Interviewer: Which surface of the target does the binder cover?

Designer: The target is a KOW domain-containing protein from a Poribacteria bacterium. The binder, a 78-residue minibinder, pairs a short strand with an exposed strand edge and lays its second helix across the neighbouring sheet. Every structure and binding outcome here is computed rather than measured.

Interviewer: The target sequence is: MTEQSRLSIGDEVLIITGADDENTGVLVGSNEDTVNERMLYTVKIENRLWVGPANRVFSTGTTAEDARELLREYEAKQSDELLVQQAQREEEERRLTEAEDVEEAEPTEE

The starting binder is: QDYYFIPLDSPASAFVKVVERYGDGGAAEALFLGFLSYLEYVINDPNASEEEKEEARELYERFLRLYEEWRRRRRRRQ

The two are predicted to dock like this:
Amino acid sequence: MTEQSRLSIGDEVLIITGADDENTGVLVGSNEDTVNERMLYTVKIENRLWVGPANRVFSTGTTAEDARELLREYEAKQSDELLVQQAQREEEERRLTEAEDVEEAEPTEE
Amino acid sequence: QDYYFIPLDSPASAFVKVVERYGDGGAAEALFLGFLSYLEYVINDPNASEEEKEEARELYERFLRLYEEWRRRRRRRQ
């Protein structure tokens, strides 16, 4: 949470791009992705832009090994939260479906 | 995969690839926002040449209009 909190536009940053892949680049932007409800960072790496979630971006004082461990921890926590949210949504849908089955007329089939 | 790369050696080609490859998905929005953020960074970079800034402003306005059009189409399809 706090280890990524003080990145600024223009900072050199470490990016975990894959299981055995990392890059260093310049943080050039951040945006809220309201569709997926996440923060995105944009990092310039040589002749390319990398666009991805904030949890893959770290200060250059962080080693790649530590960054991967932090990323794994974040992903595990997010997965648990998604499972809880999904269970809540499925329960709500089940209740709504039960109400609709009682009230809703059968669709006409030909 | 939750991240994407945009090549900078052909900005017009990068835009076309974004629209063609990702269509209406959240990936397309992320790529639009990322590219616009980069252009804004260049516009505000005191070390960038005036030529670089002028080019970035032009692309920014063009891509912003395309992004807004893309968002309007997406809302209508929902």

Each step alters the parent sequence, the best design so far. Is binding enhanced by I6Y/L8Y/L33Y?

Designer: No, predicted binding is greatly diminished, so the parent stays. Binder I6, in the strand, and L8, in the following loop, form backbone hydrogen bonds with target L49 and N47 respectively. The tyrosines lose both: Y6 rests against target R48, and Y8 has no stable contact. Helix position 33 still touches target N31. The bulky rings may pry the strands apart, though no substitution is tested alone.

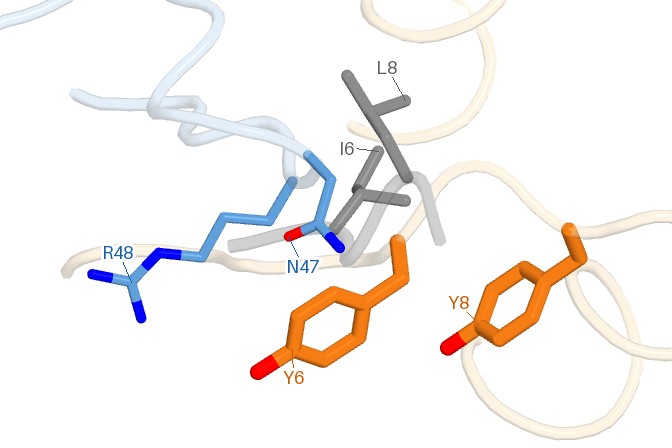
L8Y and I6Y near target N47 and R48, with the old binder overlaid on the new pose, old side chains gray, new ones orange and target residues blue. Dashes in these pictures mark polar contacts in a single prediction; the text goes by what most predictions agree on, which may be fewer bonds.

Interviewer: Is F5Y/Y38E/Y41K a neutral change?

Designer: No, it is predicted to be highly detrimental and is dropped. In the parent, strand residue F5 lies against target R48 and W50, while helix residues Y38 and Y41 cover a largely nonpolar patch around target V28. Charges may suit that patch poorly, but the variant has no reliable pose from which to judge.

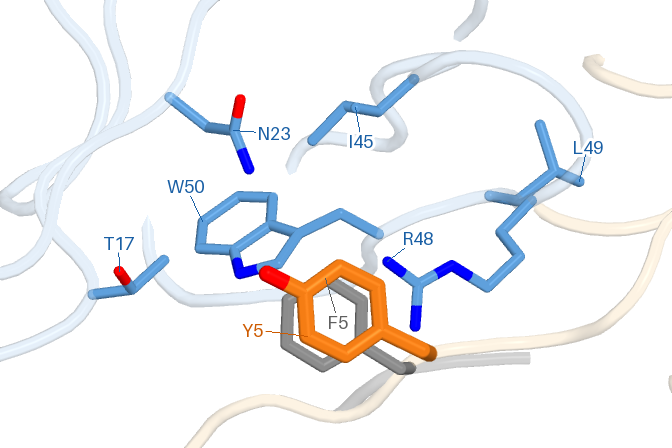
F5Y with target T17, I45, R48 and W50.

Interviewer: Does E29I/L33Q/Y41M hold onto the target as well as before?

Designer: No, its modelled hold is far weaker, and it is discarded. All three sit in the second helix. Position 29 makes no lasting contact either way, and Q33 still meets target N31. M41 keeps target V28 but loses I9, and binder I6 stops packing against target L49. These modest shifts don't clearly explain so large a loss.

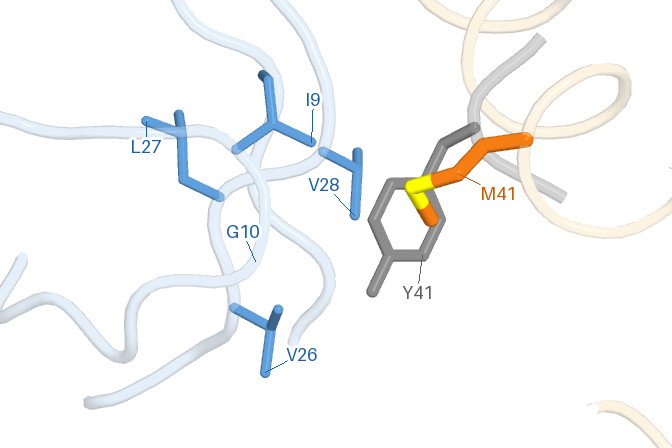
Y41M with target I9, G10 and V28.

Interviewer: Does D2E/F5L/G26N disrupt association?

Designer: No, predicted association is essentially unaffected, and the parent stays. Near the binder's N-terminus, D2 has a salt bridge with target R56, which the longer E2 only grazes. L5 keeps target W50 but loses R48, while N26, in the second helix, gains contact with target V35. Gains and losses may cancel.

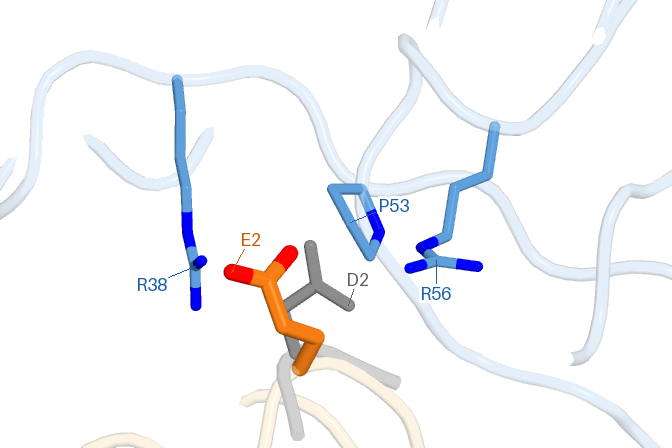
D2E with target R38, P53 and R56.

Interviewer: Is binding enhanced by G34Q?

Designer: No, predicted binding is diminished, so glycine stays. Binder G34, in the second helix, skims target N31, T42, L49 and V51. Glutamine reaches target G29 and hydrogen-bonds to the backbone of S30, but the pose shifts and binder L33 and S37 lose target N31. Having no side chain here probably lets the helix sit close to the sheet.

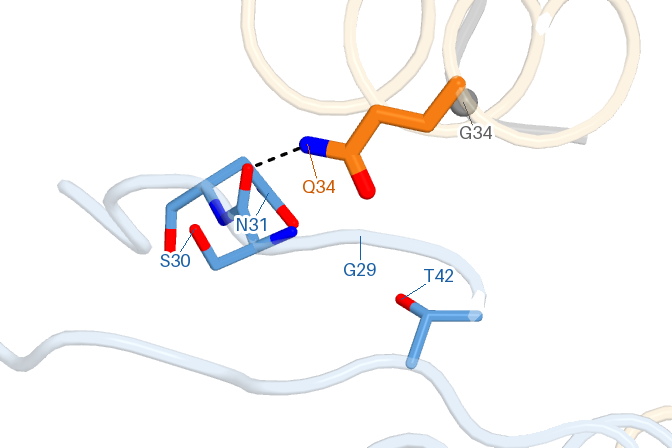
G34Q with target G29, S30, N31 and T42, the old binder overlaid on the new pose.

Interviewer: Is Y3H neutral as far as binding goes?

Designer: No, it is predicted to be beneficial, and H3 enters the parent sequence. Binder Y3, just before the strand, touches target T17, W50 and R56 and hydrogen-bonds to the T17 backbone. The smaller histidine keeps only W50, so the contacts don't explain the gain.

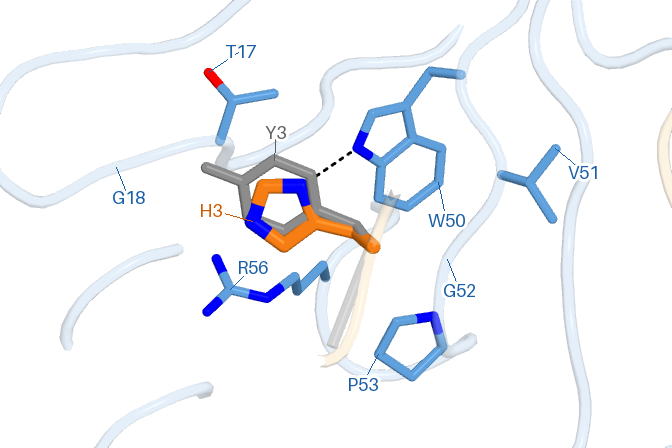
Y3H with target T17, W50 and R56.

Interviewer: Does L8I/L33F/Y38F hold on as well as this new parent?

Designer: No, it is expected to hold far less well and is set aside. Binder I8 keeps the backbone bond to target N47 but loses K44. F38, lacking tyrosine's hydroxyl, loses target V28, while F33 still meets target N31. Binder I6 also slips off the side chain of target L49. Even conservative substitutions, taken together, seem to loosen this patch.

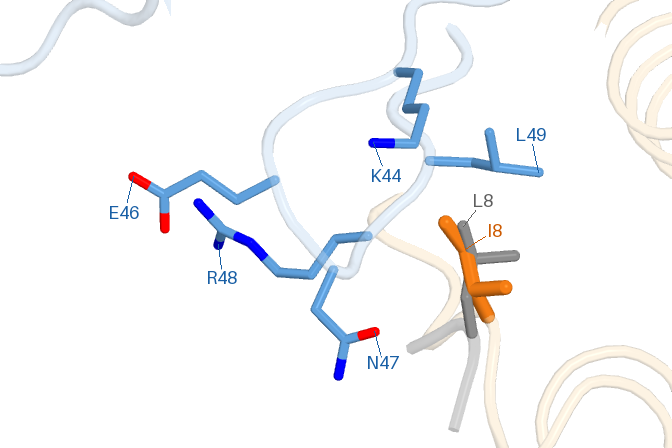
L8I with target K44, N47, R48 and L49.

Interviewer: Does F5W/E29Q/R74Y disrupt association?

Designer: No, predicted association is promoted, and all three are carried forward. Binder W5 retains target R48 and W50, and its larger ring adds T17, I45 and L49. Binder E29 lies close to the like charge of target D33; neutral Q29 instead hydrogen-bonds to D33 and touches target V35. In the third helix, Y74 leans on that valine as R74 does. Broader packing and relief of repulsion are both plausible causes, but this step cannot separate them.

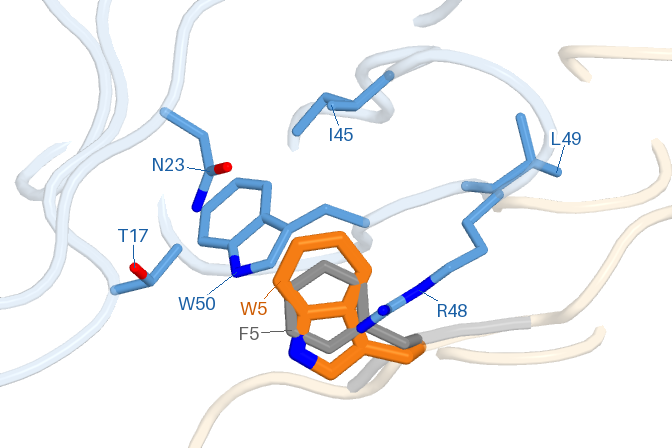
F5W with target T17, I45, R48, L49 and W50.

Interviewer: Is binding enhanced by W5Y/P7D/E61R?

Designer: No, predicted binding is essentially unaltered, so the parent stays. Binder Y5 falls back to target R48 and W50. Strand position 7 only brushes target N47 and R48 either way, and position 61, in the third helix, makes no regular contact. New contacts, from binder D9 to target N47 and binder D2 to target R56, may compensate. Tryptophan does not appear indispensable.

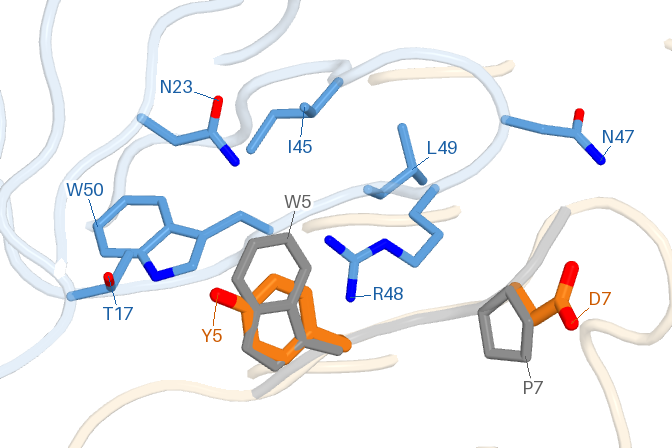
W5Y and P7D with target T17, N47, R48 and W50.

Interviewer: Is Y41H a neutral change?

Designer: Yes, it is predicted to be neutral, and the parent keeps tyrosine. Binder H41 still covers target V28 but loses I9, and the backbone hydrogen bond from binder G26 to target N36 disappears. A smaller, more polar ring seems to suffice here.

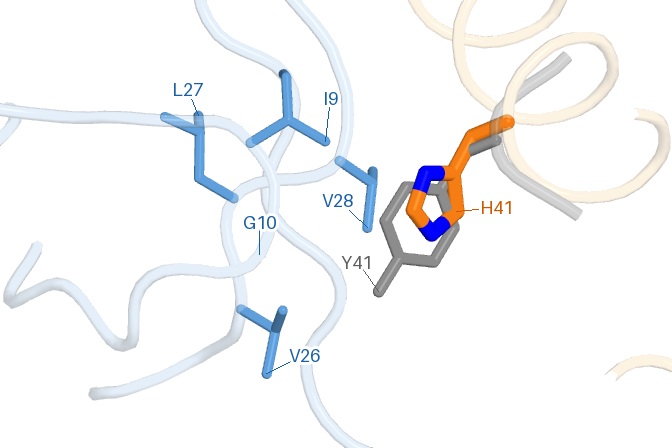
Y41H with target I9, G10 and V28.

Interviewer: Does Y38L hold on as well as before?

Designer: No, its computed hold is weaker, so tyrosine stays. Binder Y38 spans target V28, K44 and L49, whereas leucine reaches only the latter two. The binder's G26 bond is lost too, and new contacts with target T42 and G10 don't make up the difference. Tyrosine's reach probably matters, since phenylalanine also misses V28.

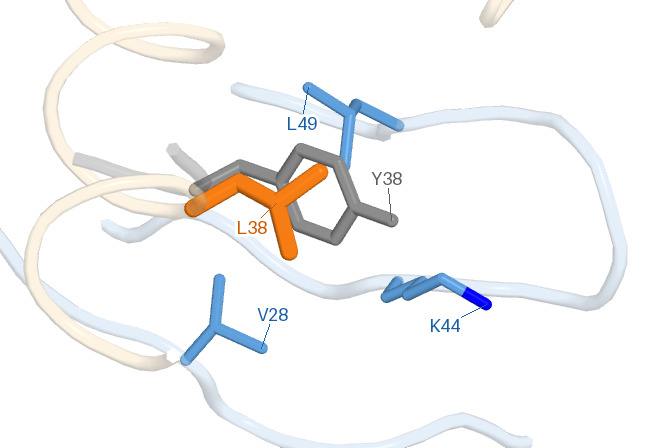
Y38L with target V28, K44 and L49.

Interviewer: Does G25P disrupt association?

Designer: No, modelled association is about the same, and the parent is unchanged. Binder G25, in the loop before the second helix, has no settled contact. Proline's ring meets target V35, and binder Q29 gains a hydrogen bond to target T34. However, binder G26 loses target N36 and binder L33 loses target D33, which looks like an even trade.

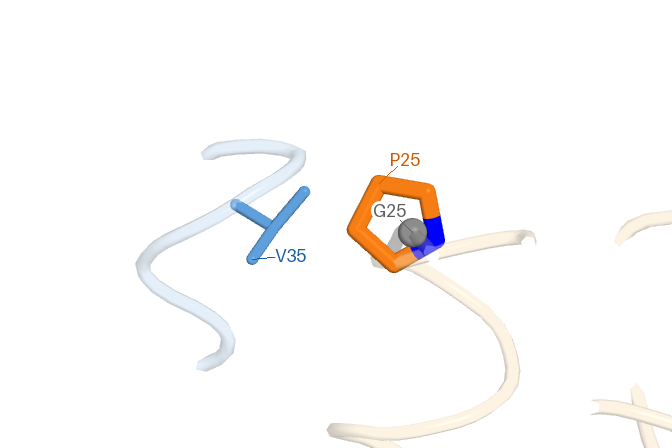
G25P beside target V35.

Interviewer: Is binding enhanced by W5Y/I6L/D9M?

Designer: No, predicted binding is diminished, and none is kept. Binder Y5 again covers only target R48 and W50. L6 preserves both packing and backbone pairing with target L49, while loop residue M9 gives up aspartate's faint contact with target N47. W5Y is tolerated in the earlier combination, so it cannot simply take the blame; the cause is unresolved.

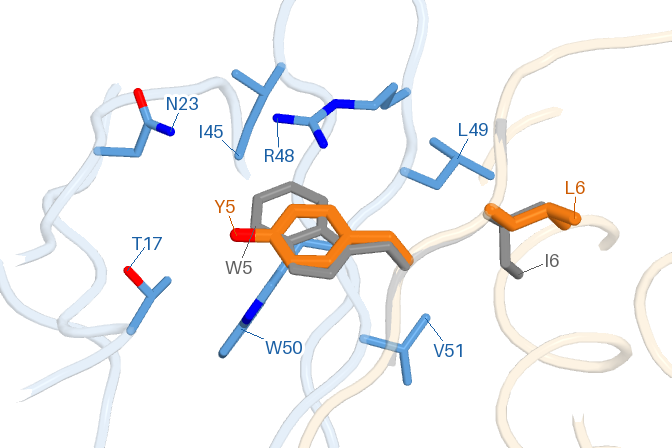
W5Y and I6L with target R48, L49, W50 and V51.

Interviewer: Is I6V/L8M/Q29L neutral?

Designer: No, it is predicted to be very detrimental and is dropped. The shorter binder V6 keeps its backbone bond to target L49 but no longer packs against it. M8 loses target K44 and the backbone bond to target N47. L29 has no polar group to bond with target D33. The strand region and the helix both appear to loosen.

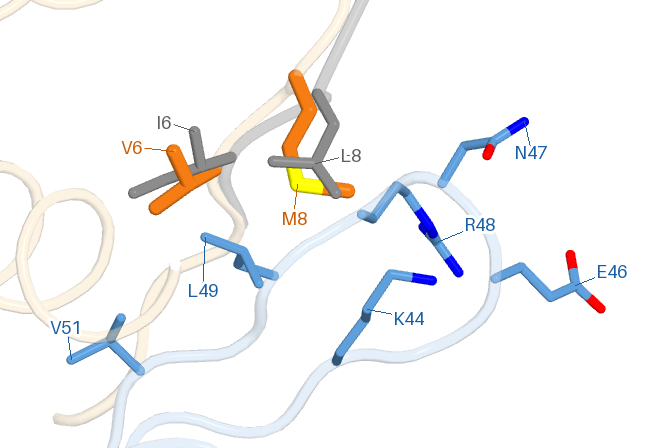
L8M and I6V with target K44, N47, R48 and L49.

Interviewer: Does Q29T hold on as well as the parent?

Designer: No, it is expected to hold less well, so glutamine stays. Binder T29 loses both the hydrogen bond to target D33 and the contact with target V35, and nearby binder G26 and L33 lose contacts too. Threonine is polar but probably too short. This single substitution supports a real contribution from Q29.

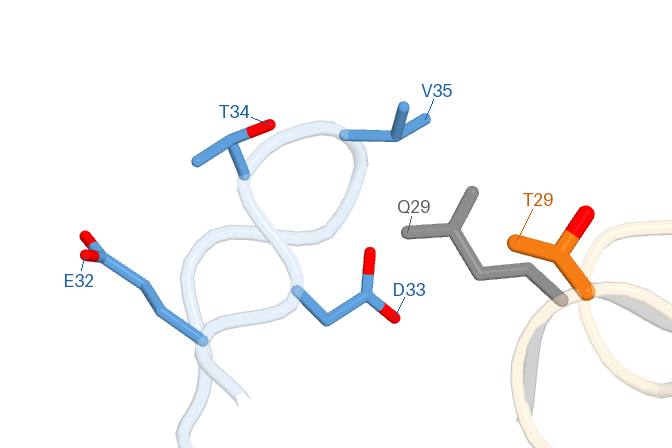
Q29T with target D33, T34 and V35.

Interviewer: Does K17R disrupt association?

Designer: No, predicted association is essentially unaffected, and lysine stays. Binder position 17, in the first helix, makes no persistent target contact with either residue, so exchanging one positive side chain for another presumably matters little.

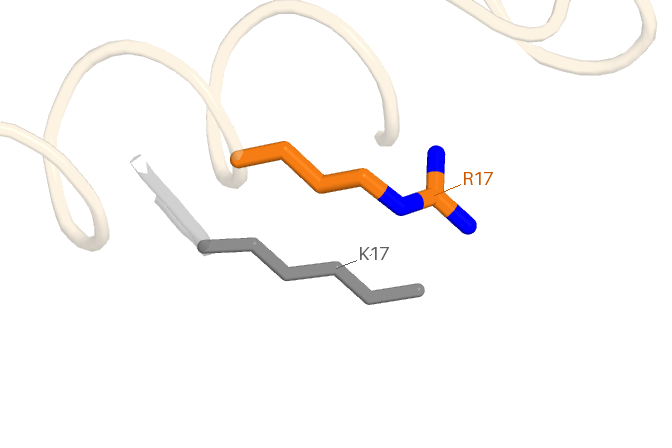
K17R, with the old binder overlaid on the new pose and no target residue close enough to draw.

Interviewer: Is binding enhanced by L8V/F35I/Y38R?

Designer: No, predicted binding is sharply diminished, and the parent stands. Binder V8 keeps its backbone bond to target N47 but misses K44. Helix position 35 only skims target L49 either way. The binder's R38 loses target V28 and brings a positive charge close to target K44, while binder Q29 loses its bond to target D33. Repulsion and poorer packing may both contribute.

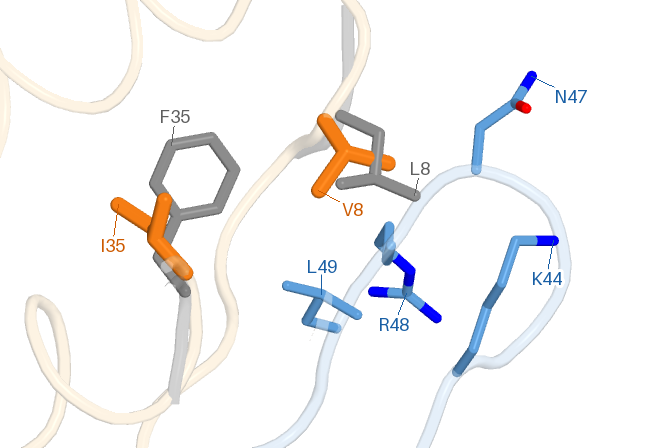
L8V and F35I with target K44, N47, R48 and L49.

Interviewer: Which design comes out best overall?

Designer: The one carrying Y3H/F5W/E29Q/R74Y, with a confidently modelled interface and better predicted binding than the start: QDHYWIPLDSPASAFVKVVERYGDGGAAQALFLGFLSYLEYVINDPNASEEEKEEARELYERFLRLYEEWRRRYRRRQ

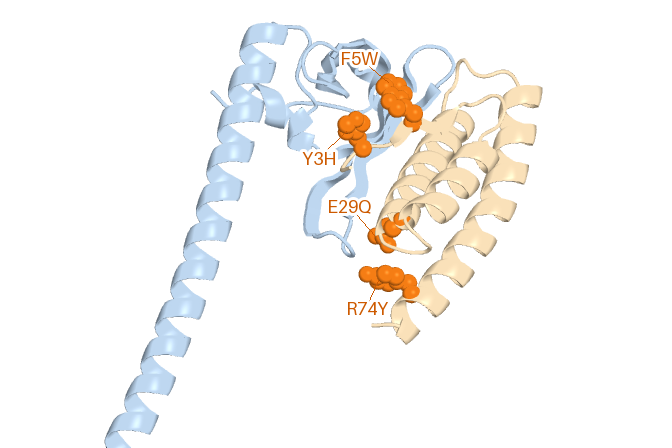
The final complex, with the target pale blue, the binder pale orange and side chains that differ from the start as orange spheres.

Interviewer: What does this target want from a binder?

Designer: The predictions favor intact backbone pairing of binder Y4, I6 and L8 with target V51, L49 and N47. Position 6 suits a medium aliphatic side chain that packs against L49. Position 8 seems to suit leucine, the only residue tried there that reaches target K44, although its replacements always come with other substitutions. Beside target W50, histidine is favored at binder position 3, and tryptophan packs most broadly at position 5, where smaller residues can be tolerated.

Along the helix, the predictions favor a long, neutral hydrogen-bonding residue at binder position 29, facing target D33, and glycine at 34, leaving binder L33 and S37 against target N31. They favor tyrosine at 38, spanning target V28, K44 and L49, while 41 accepts tyrosine or histidine. The things to avoid appear to be bulky rings at binder positions 6 and 8, a large side chain at 34, shorter residues at 29 or 38, and like charges next to target D33 or K44.